# Side-chain changes in a nanobody against the methyltransferase RsmD

The target was the 16S rRNA (guanine(966)-N(2))-methyltransferase RsmD from unclassified Elusimicrobiota.

Target sequence: MKGSSIIGGELRRQRMGTVPKGLNTRPILARIKKSLFDILKARIEGSRFLDLFAGSGSVGLEALSRGSAKVVFVDSNSYCARWIETSLSKIAQHNSAVFKLGETKVMRHDIRGGLGWLHEEFDLIFSGAPYKDEKGHPLAFVQFLLETIQKHSLLAKDGWFIAQHSVRETFKAPEGWDFFRQERYGDTYLSFFRHVQ

Starting nanobody, numbered sequentially along the chain: QVQLQESGGGLVQAGGSLRVSCAASGRLSRNWIIAWFRQAPGKEREFLAAMTSRDITQYGDSVRGRFTISRDYAKNSVDLQLDGLRPEDTAVYYCAASEIVGLRDDEDLYAYWGQGTQVTVSS

Structure prediction before any mutation:
């Protein structure tokens, strides 16, 4: 059985393994990740990338592989955070003499309490928030994230925020946001937001 | 509040074309969605097409390839071009608007509705 794989960039074909069972995570589908990074192609190199609800870190590791200058991973689950740190250590050991990779940081914080503890600006922010809680009740993070990203000035002037969310989630983009693109993959949307220009 | 006004309906021969237009008055947020629906007598309201303020479009399956949604910047309207019309396209055509992101083919997404414009296709 194959674990997850990095699709492109300097770490292409690196196996990252499967997130251990019992974690409340929803891994991004490979075709969705491929489509996302095809869309982001012109913006990844040199970017500061924030991976919210990082889980196994699949999205953030893809960004790192494709030349992001900095990748910050955020997940409240200590097992996910440790998994990402182990993955980064293995990548560093296998690749340190061959490639210069960007800076990485793994932060364990509960995003549901807001992002007031995060004091950096990013060119790209991705959210892979879960669609349902442990009891199967729908979760809805997009509007909350738009508000807190804006409140704490986390997105660079020309930056993009991308949310992976259920097609059933509804939200109203707050003033100051331009909702400019949406891609559908079955029951999943990728929704794209930027500052009003 | 937002008010929607449809225009351009009427009688047309089978195989013909018609353009219906939706003009919004009042204030929509910059992240609006405008959709066209239709309802024939005795039938449920049917989603036809939607357009967002960033020109993202979506079409209902039954009308893909025949109907085209577009913006007319001179008239400040969202139009639906109806081509290859058939008698079964006879219906009241409704414009609807929303400021909420969600399923665009779900009529419950839309808070604002026009009065409708009748399209009648004769054989």
């Amino acid at each position: 059985m194959k674990g997850s794989s990095i699709i492109g960039g300097e770490l292409r074909r690196q196996r990252m393994g499967t997130v251990p069972k019992g974690l409340n995570t929803r891994p991004i589908l490979a075709r969705i990740k491929k489509s996302l990074f095809d869309i982001l192609k012109a913006r990844i190199e040199g970017s500061r990338f924030l991976d919210l609800f990082a889980g196994s870190g699949s999205v953030g590791l893809e960004a790192l592989s494709r030349g992001s200058a900095k990748v910050v991973f955020v997940d409240s689950n200590s097992y996910c955070a440790r998994w990402i740190e182990t993955s980064l250590s293995k990548i560093a050991q296998h690749n340190s003499a061959v490639f210069k990779l960007g800076e990485t940081k793994v932060m364990r914080h509960d995003i549901r309490g807001g992002l007031g503890w995060l004091h950096e600006e990013f060119d790209l922010i991705f959210s892979g928030a879960p669609y349902k809680d442990e009891k199967g009740h729908p979760l809805a993070f997009v509007q909350f994230l738009l508000e807190t990203i804006q409140k704490h000035s986390l997105l660079a002037k020309d930056g993009w925020f991308i949310a992976q969310h259920s097609v059933r989630e509804t939200f109203k983009a707050p003033e100051g946001w331009d909702f400019f693109r949406q891609e559908r993959y079955g029951d999943t949307y990728l929704s794209f937001f930027r500052h009003v220009q | 509040q937002v008010q929607l006004q449809e225009s351009g309906g009427g009688l047309v021969q089978a195989g013909g074309s018609l353009r219906v237009s939706c003009a919004a008055s009042g204030r929509l947020s910059r992240n609006w969605i405008i959709a066209w629906f239709r309802q024939a007598p005795g039938k449920e309201r049917e989603f036809l097409a939607a357009m967002t303020s960033r020109d993202i479009t979506q079409y209902g399956d039954s009308v893909r390839g025949r109907f085209t949604i577009s913006r007319d910047y001179a008239k400040n309207s969202v139009d639906l071009q109806l081509d290859g019309l058939r008698p079964e396209d006879t219906a009241v055509y409704y414009c609807a608007a929303s400021e909420i992101v969600g399923l665009r083919d779900d009529e419950d997404l839309y808070a604002y509705w026009g009065q409708g414009t009748q399209v009648t296709v004769s054989s």

All structures and effects on binding described here were computed rather than measured.

## Variant 1: I100L and D108E

With I100L and D108E, both in the nanobody's CDR3, predicted binding improved. Ile100 had rested against target Thr170 and Lys172; leucine kept these contacts and also reached Phe171 in the same loop. Position 108 made no lasting contact as either aspartate or glutamate. Leucine's different branching may have fitted the loop better, but neither change was tested alone. Both were carried into the reference, the best design so far.

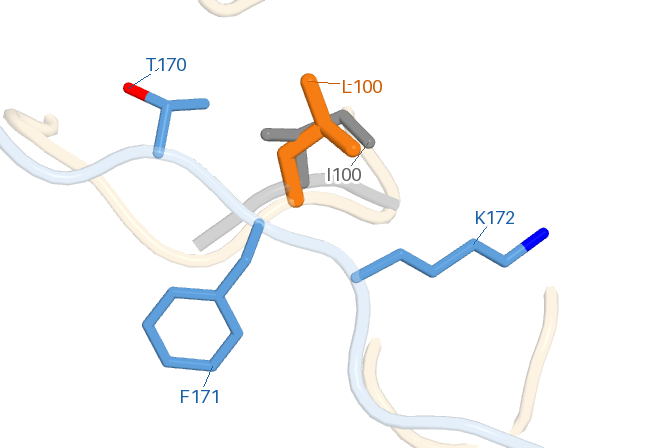
The I100L change, with the old side chain in gray, the new one in orange and target Thr170, Phe171 and Lys172 in blue. Here and below, any dashes link polar atoms that lie close in one sampled model; the text goes by what most predictions agree on, which may be fewer bonds.

## Variant 2: R54F

The R54F change in CDR2 seemed to hurt predicted binding badly. Arg54 had formed a salt bridge with target Asp178 and lain against Phe180, although it also sat near the positive charge of target Arg194. Phenylalanine cannot pair with a carboxylate, which may explain the loss, but the variant could not be placed reliably on the target. Arg54 was kept.

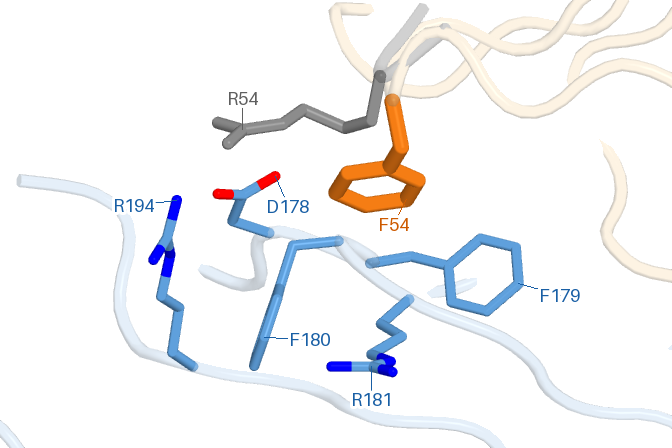
R54F laid onto the reference pose, with target Asp178, Phe180 and Arg194.

## Variant 3: L103M

On this prediction, L103M in CDR3 made binding weaker. Leucine and methionine both lay against Val167 and Arg168 in the target loop, so the contacts did not explain the difference. One possibility is that the more flexible methionine cost more to hold in place. The reference retained Leu103.

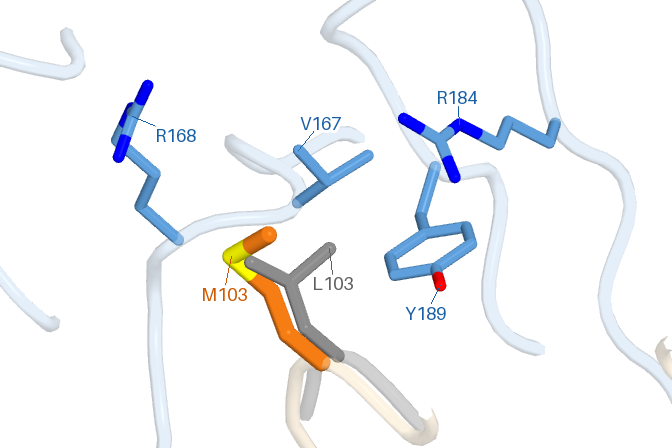
L103M beside target Val167, Arg168, Arg184 and Tyr189.

## Variant 4: V101F

V101F in CDR3 improved predicted binding. Like valine, Phe101 made a main-chain hydrogen bond to the backbone of target Phe171 and packed against Phe171 and Phe179. Elsewhere, binder Asn31 gained contact with target Ala173, while binder Leu100 lost its contact with Phe171. The larger ring probably covered the target's aromatic side chains more fully than valine could. Phe101 entered the reference.

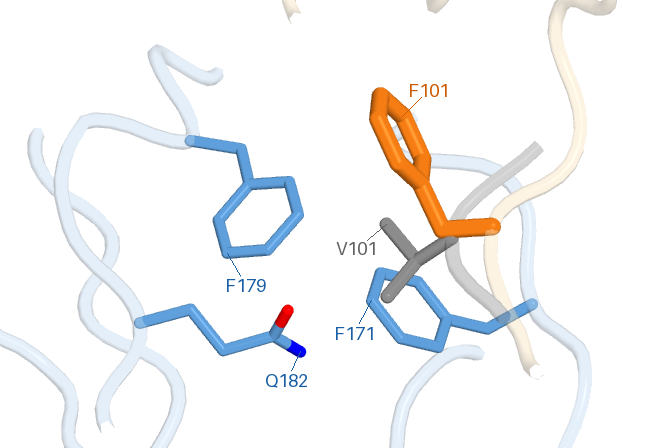
V101F with target Phe171, Phe179 and Gln182.

## Variant 5: N31D

Applied to this binder, N31D in CDR1 was predicted to be highly detrimental. Asn31 had touched target Ala173 and hydrogen-bonded to the backbone of Trp177 and Phe179, whereas aspartate only grazed Ala173. Binder Arg30 exchanged its contact with target Val196 for a salt bridge to Glu175, and binder Arg54 drew away from target Phe180 and Arg194. Asparagine's amide can donate hydrogen bonds and a carboxylate cannot, so the target strand probably needed that donor. The change was discarded.

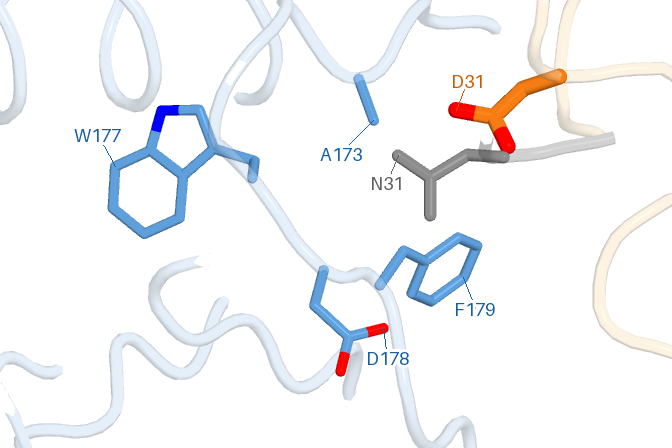
N31D with target Ala173, Trp177, Asp178 and Phe179.

## Variant 6: L103F

With L103F, modelled binding weakened. Leu103 had spanned target Val167 and Arg168, but phenylalanine rested on Arg168 alone. Taken with the methionine result, this suggested that the site favored leucine's compact, branched shape over hydrophobicity as such. Leucine stayed.

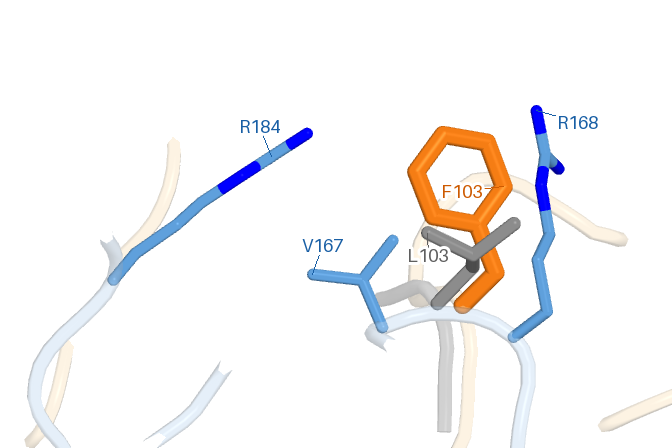
L103F near target Val167, Arg168 and Arg184.

## Variant 7: F101Q and L103F

The paired F101Q and L103F changes seemed to hurt severely in the prediction. Gln101 preserved the backbone hydrogen bond and still lay against target Phe171 and Phe179, while Phe103 touched target Val167 but not Arg168. L103F alone had been less damaging, so setting a polar amide against the aromatic patch probably added to the loss. Neither change was kept.

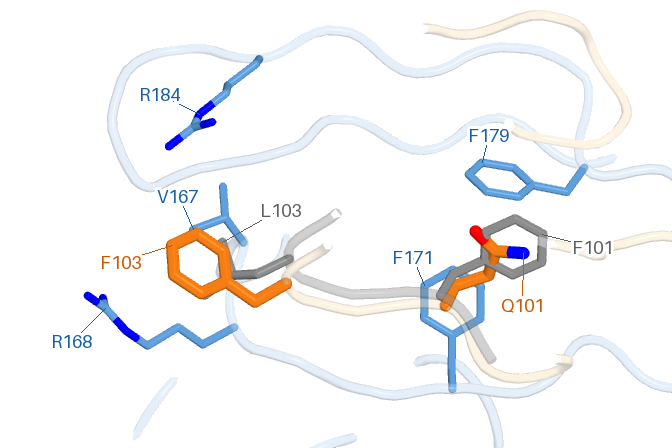
F101Q and L103F with target Val167, Arg168, Phe171 and Phe179.

## Variant 8: I56V

On this prediction, I56V in CDR2 made binding much weaker. Ile56 had leaned on Arg181 in a target strand, whereas valine merely brushed Gln182. The salt bridge between binder Glu99 and target Lys172 also disappeared. Valine is only one carbon smaller, but that carbon may have supplied the reach to Arg181, whose long side chain offers nonpolar surface despite its charge. Ile56 remained.

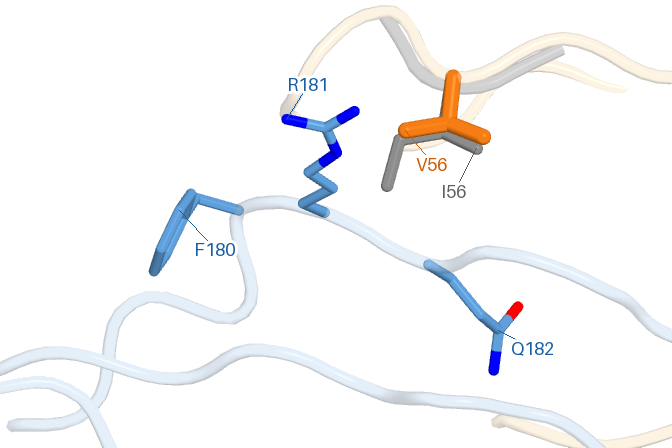
I56V beside target Phe180, Arg181 and Gln182.

## Variant 9: F101W

F101W greatly weakened computed binding. Tryptophan retained the backbone hydrogen bond to target Phe171 and the packing against Phe171 and Phe179, so no lost contact accounted for the result. The indole may have been too bulky to sit well where a phenyl ring fitted. The reference was unchanged.

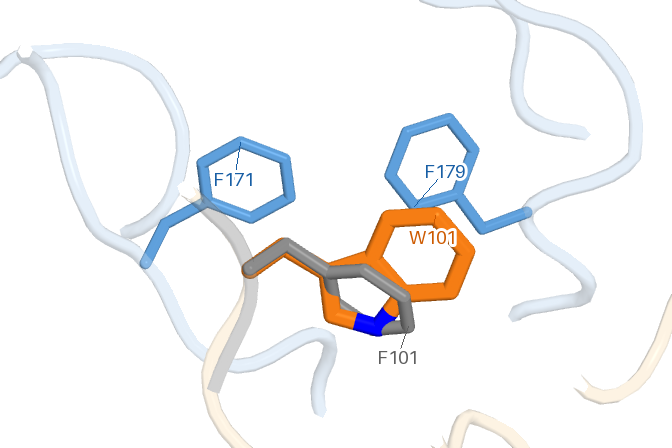
F101W with target Phe171 and Phe179.

## Variant 10: G102T

Applied to CDR3, G102T was predicted to be very harmful to binding. Gly102 had made only glancing contact with target Val167, Glu169, Thr170 and Tyr189, and the threonine variant gave no trustworthy model of the complex. There may have been no room for a side chain, or the loop may have needed backbone angles that glycine adopts most easily. Glycine was retained.

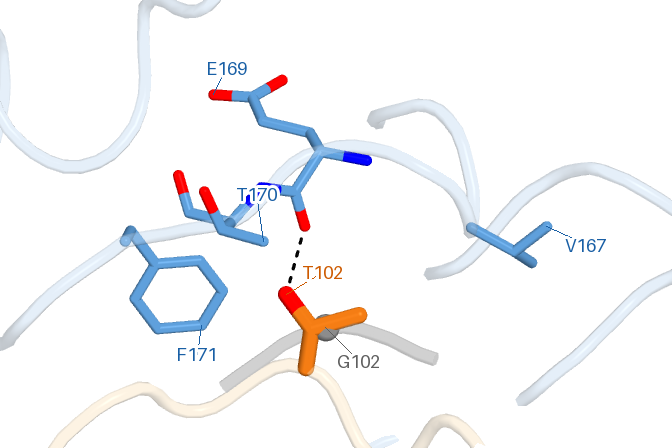
G102T among target Val167, Glu169, Thr170 and Phe171.

## Variant 11: N31I

With N31I, predicted binding fell sharply. The variant's position on the target was too uncertain for its contacts to be read. Isoleucine has no polar side-chain group to replace the hydrogen bonds from Asn31 to the backbone of target Trp177 and Phe179. As with N31D, the likely cause was loss of the amide, and Asn31 stayed.

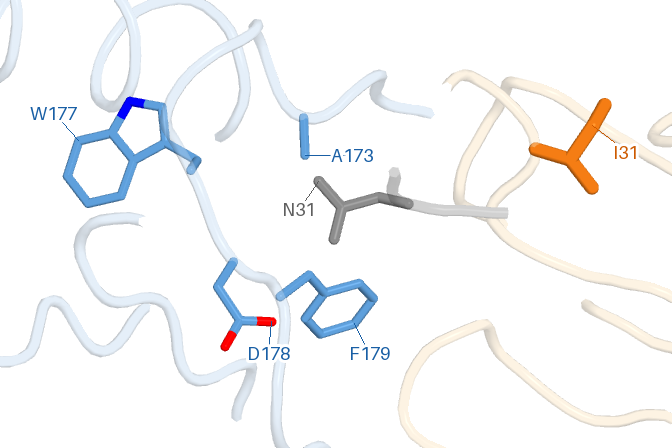
N31I laid onto the reference pose, with target Ala173, Trp177 and Phe179.

## Variant 12: L100W

The L100W change seemed to help predicted binding. In the reference, Leu100 had been packing only against target Lys172. Tryptophan extended across Thr170, Phe171 and Lys172 and reached Gln143 in a target helix. This site apparently had room for a broad, flat ring that could bury more surface, although the same residue had fared poorly at binder position 101. Trp100 joined the reference.

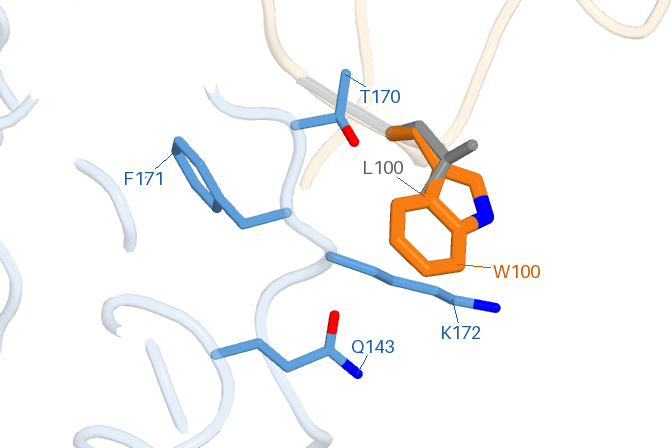
L100W with target Gln143, Thr170, Phe171 and Lys172.

## Variant 13: F101Y

On this prediction, F101Y made binding far weaker. Tyrosine kept the backbone hydrogen bond and the contacts with target Phe171 and Phe179, leaving no visible cause. Its hydroxyl may have crowded the site or been buried without a partner. Together with glutamine and tryptophan, it pointed to a site intolerant of added polarity or bulk beyond phenylalanine, which was kept.

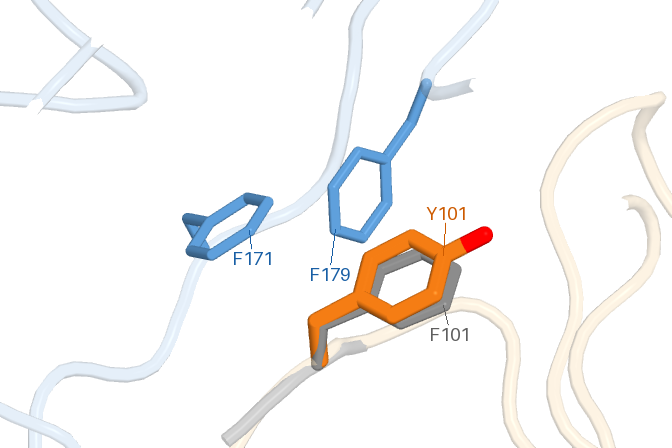
F101Y beside target Phe171 and Phe179.

## Variant 14: R30Y and R104D

R30Y in CDR1 and R104D in CDR3 together weakened predicted binding greatly. Arg30 had rested on target Val196, and Arg104 had hydrogen-bonded to target Gln182. No dependable bound arrangement emerged for the variant. The rigid ring at position 30, the charge reversal at 104, or both could have been responsible, and both were dropped.

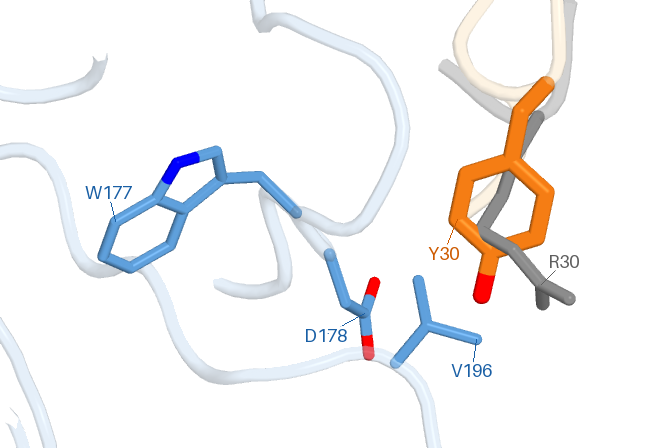
R30Y laid onto the reference pose, with target Trp177, Asp178 and Val196.

## Variant 15: R54F and I56V

Applied together, R54F and I56V were predicted to be detrimental to binding. Phe54 lay along target Phe179, Phe180 and Gln182 but gave up the salt bridge to Asp178. Val56 made no lasting contact, and binder Asn31 lost touch with target Ala173. The new aromatic packing apparently did not repay these losses. Each change alone had been more damaging, though against earlier references, a reminder that effects need not add. Neither was adopted.

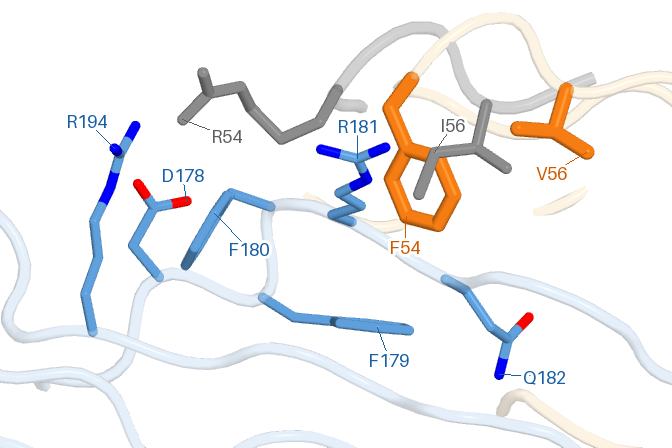
R54F and I56V with target Asp178, Phe179, Phe180, Arg181 and Gln182.

## Variant 16: I56V and R104K

With I56V and R104K, computed binding dropped steeply. Val56 again failed to reach target Arg181, while Lys104 preserved both the positive charge and the hydrogen bond to target Gln182. The earlier result for I56V alone made it the likelier cause, although a cost from lysine could not be excluded. The reference stood.

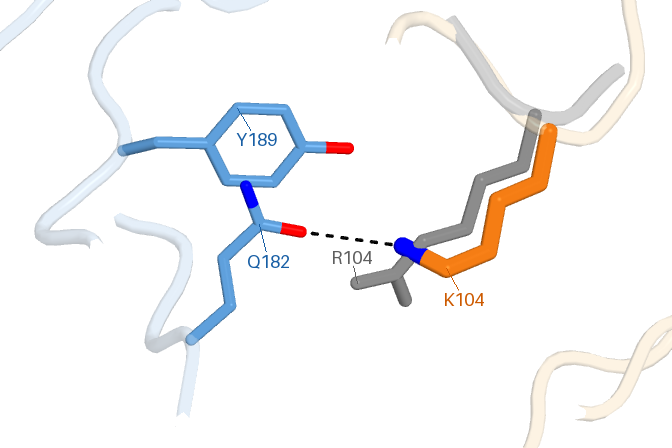
R104K near target Gln182 and Tyr189.

## Variant 17: R30M and R104H

The R30M and R104H changes together seemed to do little to predicted binding. Met30 kept the contact with target Val196 and added one with Asp178. His104 lost the hydrogen bond and only skimmed target Gln182 and Tyr189. Either both changes were nearly neutral or a gain offset a loss. The arginines thus appeared replaceable, but the reference kept them.

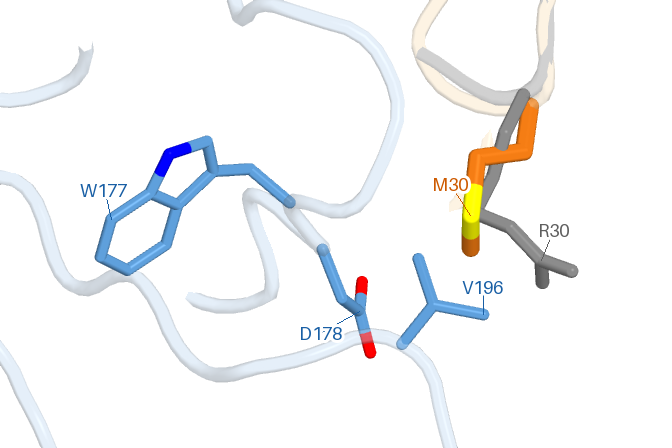
R30M with target Trp177, Asp178 and Val196.

## Variant 18: I33L

I33L in CDR1 had essentially no effect on modelled binding. Neither side chain held a contact with the target, which may be why exchanging these isomers mattered so little. Elsewhere, binder Gln58 gained a hydrogen bond to target Tyr189, and binder Glu99 lost its packing against target Lys172. The change was not carried forward.

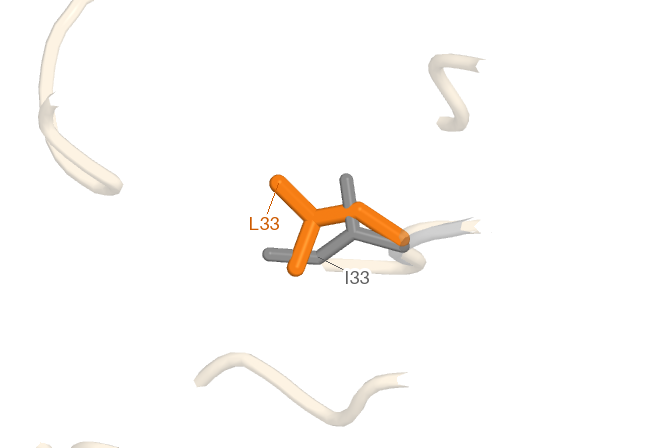
I33L, with no target residue close enough to be drawn.

## The final design and what the target favors

The best design was variant 12, which differed from the start by I100W, V101F and D108E. It was predicted to bind far better than the starting nanobody, and its interface was modelled with confidence.

Final sequence: QVQLQESGGGLVQAGGSLRVSCAASGRLSRNWIIAWFRQAPGKEREFLAAMTSRDITQYGDSVRGRFTISRDYAKNSVDLQLDGLRPEDTAVYYCAASEWFGLRDDEELYAYWGQGTQVTVSS

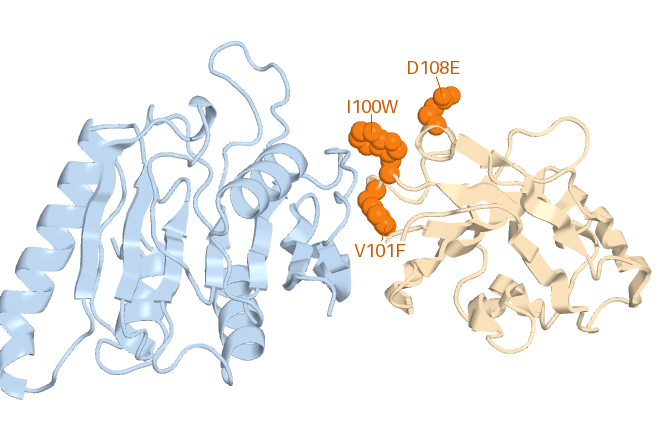
The final complex, with the target in pale blue, the nanobody in pale orange and the side chains that differ from the start as orange spheres.

The predictions favored a CDR3 fitted closely to the target loop from Val167 to Lys172. Binder position 100 did best with a broad tryptophan ring. Position 101 preferred phenylalanine against target Phe171 and Phe179, with its main chain hydrogen-bonded to Phe171. Glycine suited position 102 and leucine 103, while binder Glu99 paired with target Lys172. Glu108 came along without evidence of a benefit of its own.

Along the target strands, the predictions favored an amide at binder position 31 for the backbone of Trp177 and Phe179, arginine at 54 opposite Asp178, and the full length of isoleucine at 56 against Arg181. Binder positions 30 and 104 tolerated methionine with histidine, but not tyrosine with aspartate.

On these predictions, a design should avoid aspartate or isoleucine at 31, phenylalanine at 54, valine at 56, polar or oversized side chains at 101, threonine at 102, and methionine or phenylalanine at 103.